The starting design was a nanobody, a single antibody domain, modelled against a largely helical site on a DUF3791 domain-containing protein from Clostridium. Its three binding loops, CDR1, CDR2 and CDR3, all reached the target, as did part of its framework.

Target sequence: MCIEDNIIQLQVIMSSYLITRWRITPKTFIEKDEKYNILRYIRLCYEPFHLTGEEGIAEDIEEFIRERGGDI

Starting nanobody: QVQLQESGGGLVQAGGSLRLSCAASGRTFSIYLMGWFRQAPGKEREFVAAVRRIKNTAYYADSVKGRFTISRDNAKNTVFLQMNSLKPEDTAVYYCAGVIFSDDGNPPPPTIYWGKGTQVTVSS

Backbone model:
């Protein structure tokens, strides 16, 4: 399994986790991703993120969004 | 348009210490995650450490846990890597990296920026 497959797997895992954590729909998650580039951020941070649990990654992403002026 | 400049590399004997610095400069930007990667000759670049902007939460590769400490000074957009108990296996070019937004209007996607690298050589 190549590094690209591992990145995509983490993106999928975190999408599902965030949808549940934020109590939103998949459609709303897509809208947030289009605005904040959440999946791109996960890709850029793959190396530190894959060493951390989903909760730690989610907290990082929430701070990332808040620093850009967004709400969960 | 954002530049990362590493410093602090050099030659040190095994068991010794070095402190790397990386300063970000350029137009208005926000740096969310800063860190270090390294590449030894003939090997792929590998992750070393990273630190978040707001919480002082740090991430470390297993090979450096307990020996290396990453920190940052947000006012100066500078990240530091304190490397203790150095081993010959730590010999590599160390690259600073940052996940950066510019403040150019419409929120652009984040981008990873790389420094040019600084050599660390650990002699036995």
């Amino acid at each position: 399994m190549c590094i690209e497959d591992n990145i995509i797997q983490l993106q999928v895992i975190m999408s599902s986790y965030l949808i549940t954590r934020w109590r939103i729909t998949p459609k709303t998650f897509i809208e947030k991703d289009e605005k904040y580039n959440i999946l791109r951020y996960i890709r850029l941070c793959y190396e530190p993120f894959h060493l951390t649990g989903e909760e730690g990654i989610a907290e990082d992403i929430e701070e990332f969004i808040r620093e850009r002026g967004g709400d969960i | 348009q954002v530049q990362l400049q590493e410093s602090g590399g050099g030659l040190v004997q095994a068991g010794g210490s070095l402190r790397l610095s990386c300063a970000a400069s350029g137009r208005t930007f926000s740096i969310y995650l800063m860190g270090w990667f390294r590449q030894a000759p003939g090997k792929e670049r590998e992750f070393v450490a990273a630190v978040r902007r707001i919480k002082n939460t740090a991430y470390y590769a297993d090979s450096v846990k307990g020996r290396f400490t990453i920190s940052r000074d947000n006012a100066k957009n500078t990240v530091f890597l304190q490397m203790n108990s150095l081993k010959p296996e730590d010999t590599a070019v160390y690259y600073c990296a940052g996940v950066i937004f510019s403040d150019d209007g419409n929120p652009p996607p984040p981008t990873i920026y790389w420094g040019k690298g600084t050599q660390v050589t650990v002699s036995s």

Residues are numbered sequentially along each chain, without an antibody numbering scheme. Every structure and binding effect described here was inferred by computation, and none was observed experimentally.

The nanobody's CDR3 lay across the target's Arg40, Tyr41 and Leu44, while CDR1 touched Cys45, Phe64 and Glu67. CDR2 faced an acidic patch made of the target's Asp60, Glu63 and Glu67. The framework's Phe37 and Phe47, with Ala50 and Tyr59 of CDR2, covered the target's stretch from Glu47 to Thr52. Each candidate was made from the working design, the best so far, and compared with it. All edits were in the nanobody.

The first candidate changed Tyr32 to Leu in CDR1, where the tyrosine rested against the target's Phe64 and Glu67. Predicted affinity turned out about the same, and the edit was not kept. Leucine found no lasting contact, which suggested that the ring's packing contributed little.

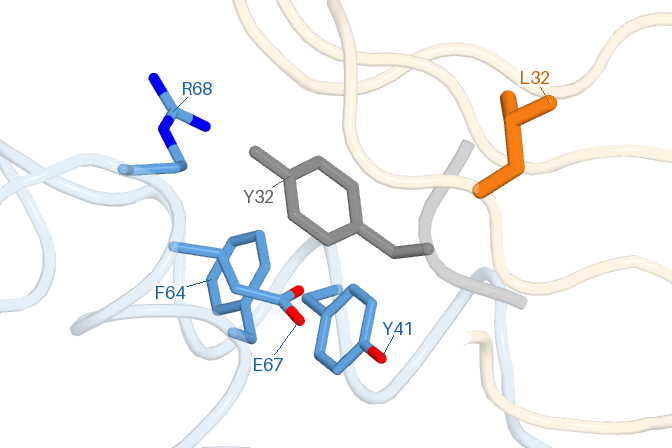
Tyr32 to Leu near the target's Tyr41, Phe64, Glu67 and Arg68, with the old side chain gray, the new one orange and target residues blue. Here and below, any dashes link polar atoms that lie close in one sampled model; the discussion ignores those that don't recur across predictions.

Next came Pro107 to Ala in CDR3, at a proline that only grazed the target's Lys35 and Arg68. With alanine in place, modelled binding stayed level, and the proline remained. Alanine made no consistent contact, as befitted a position at the fringe of the interface.

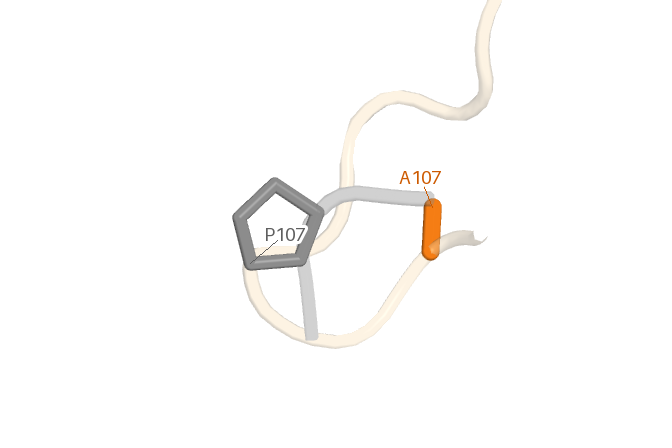
Pro107 to Ala, with the old binder laid onto the new pose and no target residue close enough to draw.

The third candidate combined Ile54 to Val in CDR2 with Thr111 to Glu and Ile112 to Met in CDR3. Ile54 had leaned on the target's Glu67, Thr111 had brushed Arg40 and Leu44, and Ile112 had packed against Leu44. For this variant, computed affinity improved, and it became the working design. Val54 now touched the target's Glu63, Met112 stayed on Leu44, and Glu111 formed a salt bridge with Arg40. The new charge pair was a plausible source of the gain, but the three edits were not tested separately.

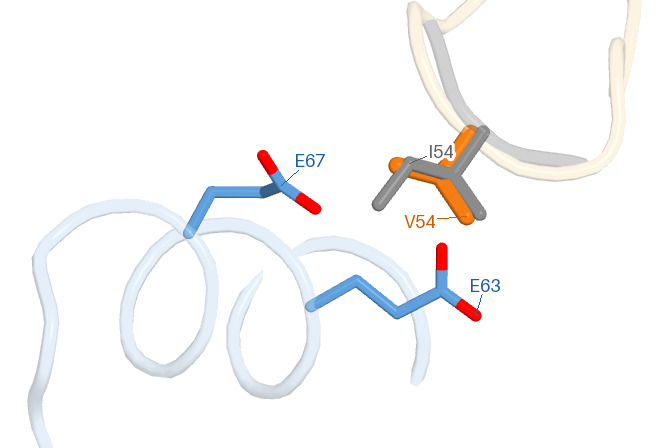
Ile54 to Val beside the target's Glu63 and Glu67.

Tyr32 to Asp was then paired with Met112 to Asp, replacing side chains that lay on the target's Phe64 and Glu67, and on Leu44, respectively. The predicted verdict was worse binding, and both were dropped. Asp32 hydrogen-bonded to the target's Tyr41 but sat close to the like charges of Asp60 and Glu67, while Asp112 put a carboxylate against the nonpolar Leu44. Either mismatch could have been responsible.

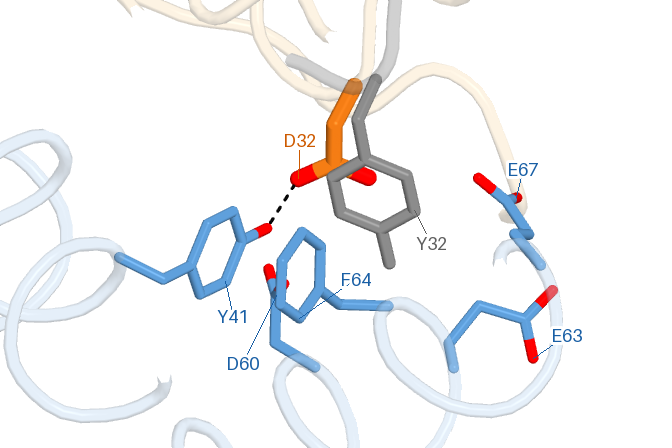
Tyr32 to Asp among the target's Tyr41, Asp60, Glu63, Phe64 and Glu67.

The fifth candidate changed Val99 to Ile and Glu111 to Val, both in CDR3. Val99 had nestled against the target's Tyr41 and Leu44, and Glu111 had paired with Arg40. The complex was predicted to be about as tight as the working design's, which stood. Isoleucine kept both of valine's partners, while Val111 gave up the salt bridge. The bridge thus seemed dispensable here, although new packing by the nanobody's Pro107 and Pro110 may have offset its loss.

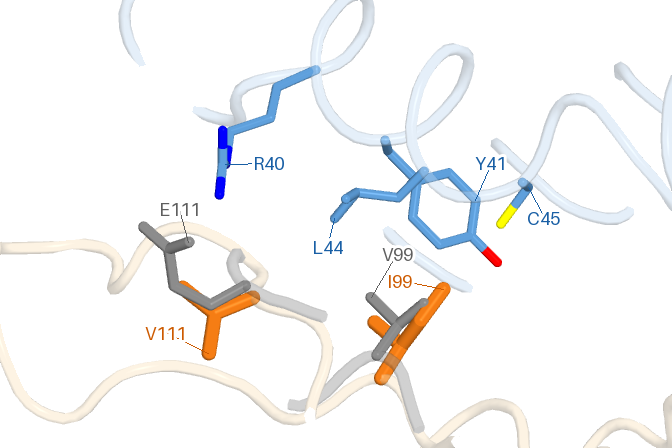
Val99 to Ile and Glu111 to Val, with the target's Arg40, Tyr41, Leu44 and Cys45.

Leu33 to Ile, Val99 to Ala and Phe101 to Tyr came together. Leu33 of CDR1 had touched the target's Cys45, Val99 had touched Tyr41 and Leu44, and Phe101 of CDR3 had touched Phe64 and Arg68. Predicted affinity turned out lower, and none was kept. Ile33 shifted to the target's Pro48, Ala99 scarcely reached Tyr41 and Cys45, and Tyr101 retained only Arg68. The nanobody's Tyr59 also lost its hydrogen bond to Asp60. Thinner packing was a likely cause, though no single edit could be blamed.

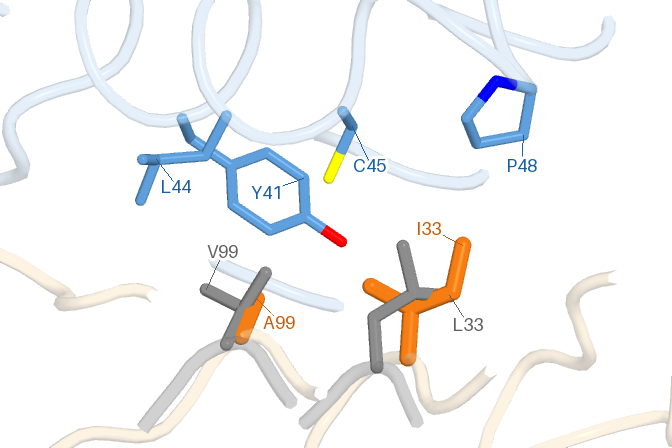
Leu33 to Ile and Val99 to Ala, with the target's Tyr41, Leu44, Cys45 and Pro48.

The seventh candidate made one edit, Leu33 to Met, at the residue covering the target's Cys45. With methionine in place, modelled binding rose, and the edit was carried forward. Its partner was still Cys45, so the contacts did not explain the gain. A flexible, unbranched side chain may simply have fitted the space better.

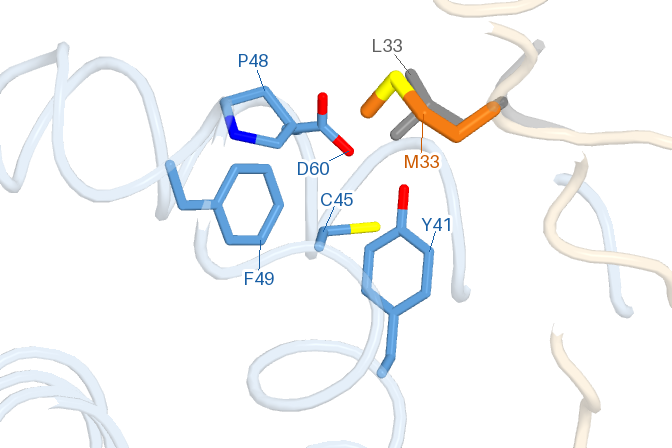
Leu33 to Met near the target's Tyr41, Cys45, Pro48, Phe49 and Asp60.

Pro110 to Leu followed in CDR3. The proline lay against the target's Asn37, Arg40 and Leu44, and its backbone hydrogen-bonded to Arg40. For this variant, computed affinity improved, and it became the working design. Leucine preserved the backbone bond and reached the target's Tyr41, Leu44 and Phe64 together. Covering that hydrophobic cluster apparently outweighed the loss of two CDR2 salt bridges, from Arg52 to the target's Glu63 and from Arg53 to Glu67.

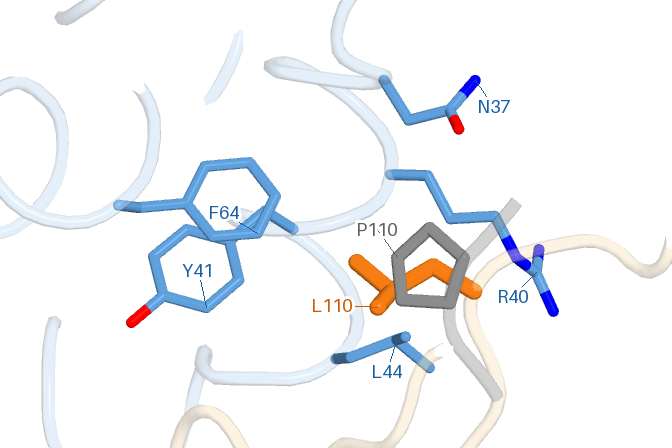
Pro110 to Leu with the target's Asn37, Arg40, Tyr41, Leu44 and Phe64.

The ninth candidate changed Val54 to Lys, where valine by now rested on the target's Glu67. The predicted verdict was steady binding, and valine stayed. Lysine lay against the same glutamate without forming a salt bridge, so being near an opposite charge seemed insufficient.

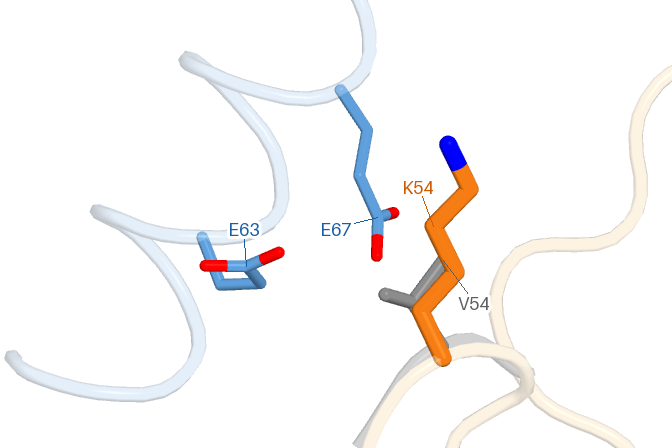
Val54 to Lys beside the target's Glu63 and Glu67.

Tyr32 to Ala was combined with Leu110 to Val. Tyr32 had been touching the target's Phe64, Glu67 and Arg68, and Leu110 had spanned Tyr41, Leu44 and Phe64. The modelled complex was about as tight as the working design's, so neither edit was adopted. Val110 kept Leu44, Phe64 and the backbone bond to Arg40, while Ala32 touched Tyr41 and Phe64. The smaller pair evidently still covered the cluster.

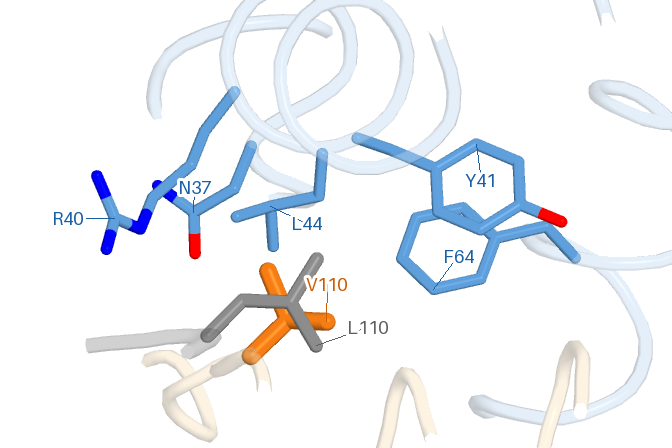
Leu110 to Val with the target's Asn37, Arg40, Tyr41, Leu44 and Phe64.

The eleventh candidate carried Glu111 to Tyr and Met112 to Leu, replacing the partners of the target's Arg40 and Leu44. Predicted affinity turned out lower, and the pair was discarded. The salt bridge vanished, and both new side chains made only glancing contact. Since the bridge had been lost before without a net cost, loosening both positions at once may have been the problem.

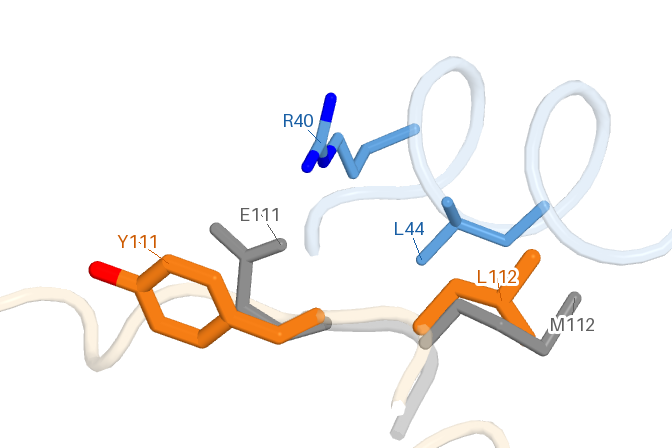
Glu111 to Tyr and Met112 to Leu beside the target's Arg40 and Leu44.

Val99 to Met came next, at the valine set against the target's Tyr41 and Leu44. With methionine in place, modelled binding fell sharply, and valine was retained. Met99 kept both partners and added Cys45, but the nanobody's Met33 lost Cys45 and its Ala50 lost the target's Pro48. The longer side chain probably crowded its neighbours out of position.

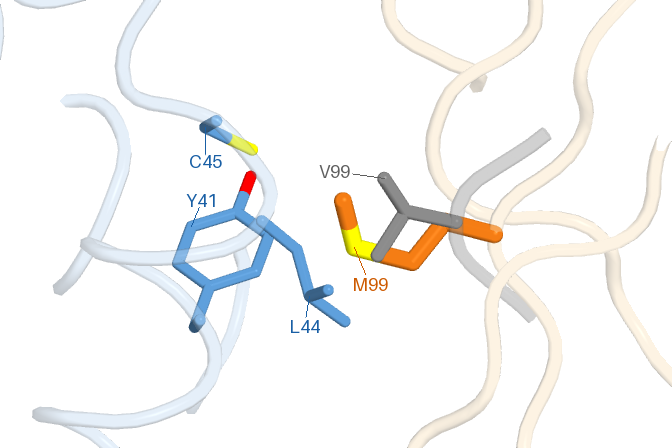
Val99 to Met with the target's Tyr41, Leu44 and Cys45.

The thirteenth candidate changed Val99 to Leu, on the same patch of Tyr41 and Leu44. For this variant, computed affinity declined steeply, and the edit was rejected. Leucine touched the same two residues, so the contacts offered no explanation. Shape might: valine and the tolerated isoleucine both branch at the beta carbon, next to the backbone, whereas leucine and methionine carry their bulk farther out.

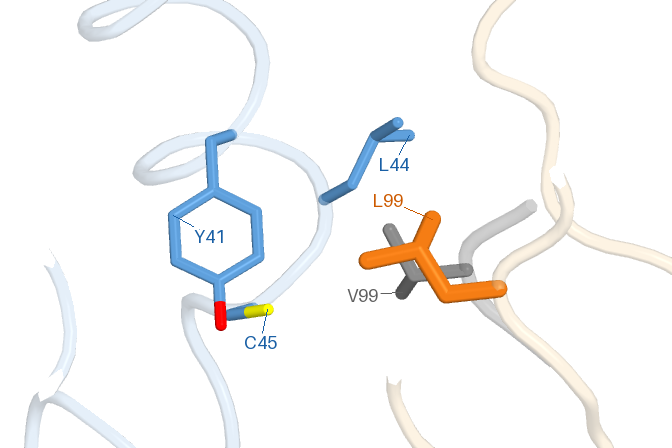
Val99 to Leu with the target's Tyr41, Leu44 and Cys45.

Tyr32 to Arg then replaced the ring lying on the target's Phe64, Glu67 and Arg68. The predicted verdict was worse binding, and tyrosine stayed. Yet arginine formed salt bridges with Asp60, Glu63 and Glu67 and a hydrogen bond to Tyr41. It may have been costly to bury, or have competed with the nanobody's Arg52 for the acidic patch; the bond from Tyr59 to the target's Asp60 was also lost.

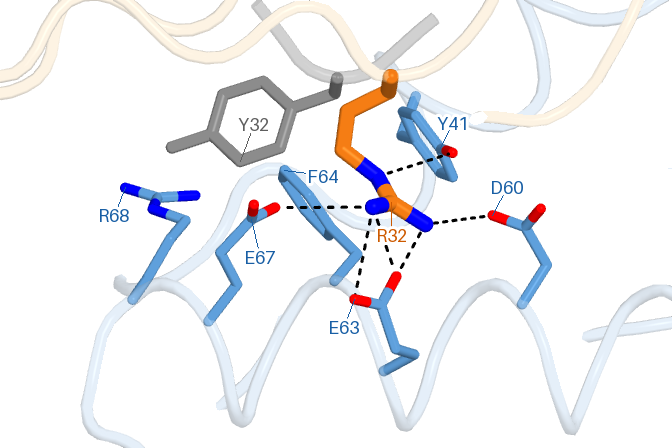
Tyr32 to Arg among the target's Tyr41, Asp60, Glu63, Phe64, Glu67 and Arg68.

The fifteenth candidate changed Met112 to Arg, where methionine lay on the target's Leu44. The complex was expected to be about as tight as the working design's, and methionine remained. Arginine still packed against Leu44, hydrogen-bonded to its backbone and paired with Glu47. Its long stem probably stood in for methionine, while the polar contacts only repaid the cost of shedding water.

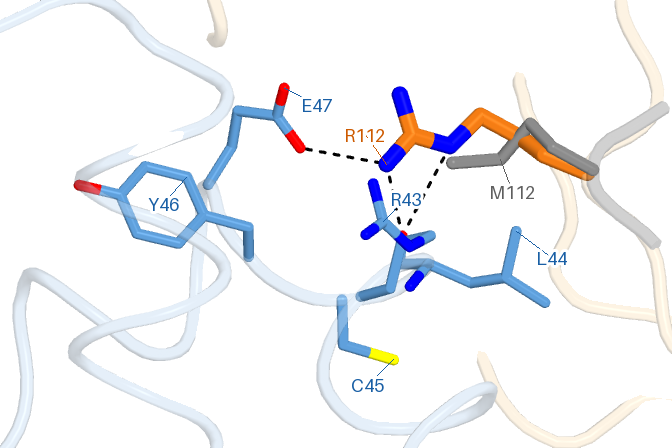
Met112 to Arg beside the target's Arg43, Leu44, Cys45, Tyr46 and Glu47.

Arg52 to Tyr altered a CDR2 residue that formed salt bridges with the target's Asp60 and Glu67, touched Glu63 and hydrogen-bonded to Tyr41. Predicted affinity turned out lower, so arginine was kept. Tyrosine merely rested against Asp60, and the nanobody's Tyr59 again lost its bond to that residue. A neutral ring apparently could not replace this charged network.

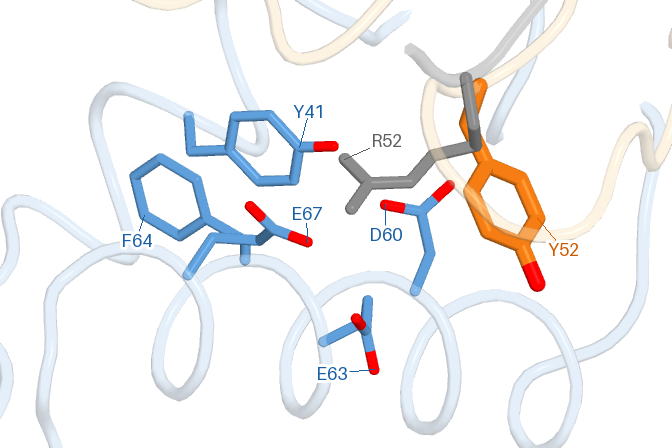
Arg52 to Tyr among the target's Tyr41, Asp60, Glu63, Phe64 and Glu67.

The seventeenth candidate joined Arg53 to Leu in CDR2 with Pro108 to Ser in CDR3. Neither residue had a lasting target contact in the working design. With both edits in place, modelled binding rose, and they were carried forward. Leu53 remained clear of the target and Ser108 only skimmed its Arg40, leaving the gain unexplained by contacts. An effect on loop shape, from either edit, was possible.

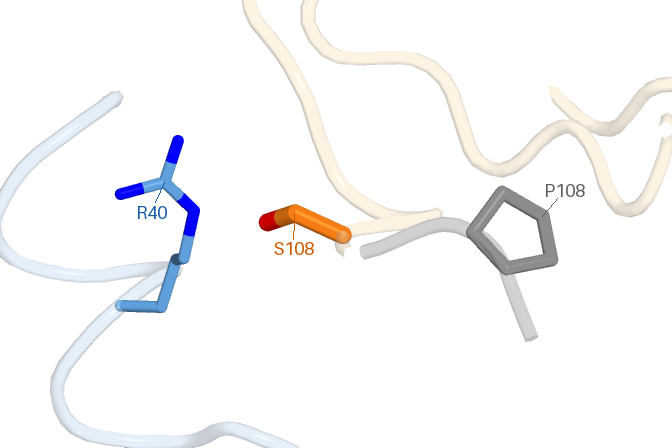
Pro108 to Ser near the target's Arg40.

Tyr32 to Ala was then paired with Val54 to Arg. The tyrosine had touched the target's Phe64, Glu67 and Arg68, and the valine had touched Glu67. For this variant, computed affinity held steady, and the working design stood. Ala32 kept only Phe64, and Arg54, like lysine before it, lay on Glu67 without a salt bridge. Both positions again appeared to tolerate these replacements.

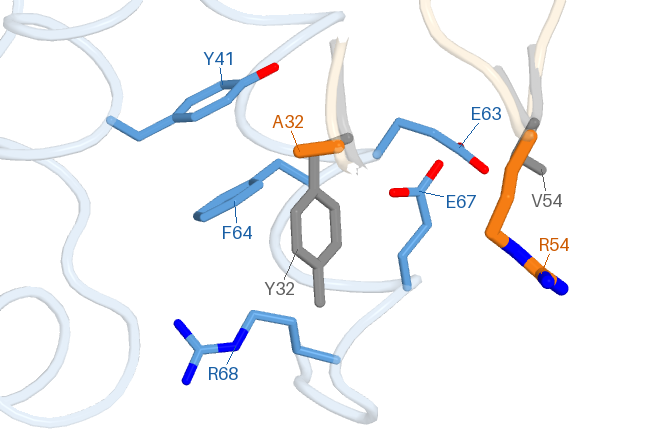
Tyr32 to Ala and Val54 to Arg, with the target's Tyr41, Glu63, Phe64, Glu67 and Arg68.

The best design overall was therefore the seventeenth candidate, predicted to bind far better than the start and with a confidently modelled interface. It carried Leu33 to Met, Arg53 to Leu, Ile54 to Val, Pro108 to Ser, Pro110 to Leu, Thr111 to Glu and Ile112 to Met.

Final nanobody: QVQLQESGGGLVQAGGSLRLSCAASGRTFSIYMMGWFRQAPGKEREFVAAVRLVKNTAYYADSVKGRFTISRDNAKNTVFLQMNSLKPEDTAVYYCAGVIFSDDGNPSPLEMYWGKGTQVTVSS

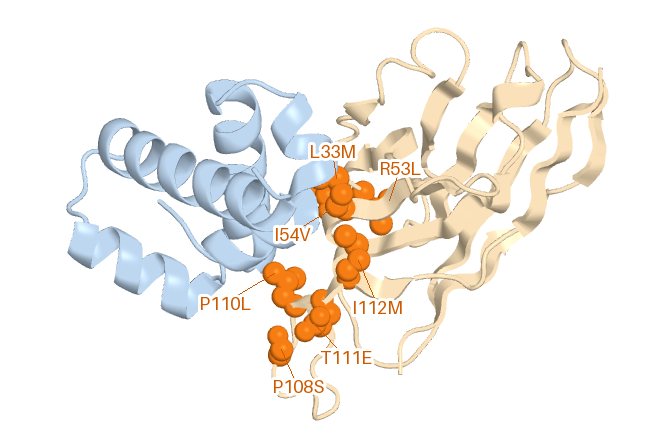
The whole final complex, with the target pale blue, the binder pale orange and the side chains that differ from the start as orange spheres.

The predictions favored well-fitted nonpolar side chains over the target's Tyr41, Leu44, Cys45 and Phe64. In the nanobody, that meant methionine at 33, a compact beta-branched residue at 99, and leucine at 110, where valine also served in one combination. They favored Arg52 facing the target's acidic patch, and a long side chain at 112 along Leu44. Glu111 suited the target's Arg40 without appearing essential. The nanobody's Phe37, Phe47, Ala50 and Tyr59 covered the target's Glu47 to Thr52 stretch in the final model, but were never varied.

The clearest things to avoid were leucine or methionine at 99, followed by trading Arg52 for tyrosine. Position 32 accepted the neutral residues tried, but fared worse with arginine and, in a paired edit, with aspartate. Added positive charge at 54 or 112 brought no predicted gain. On this target, the models rewarded side-chain fit more reliably than extra salt bridges.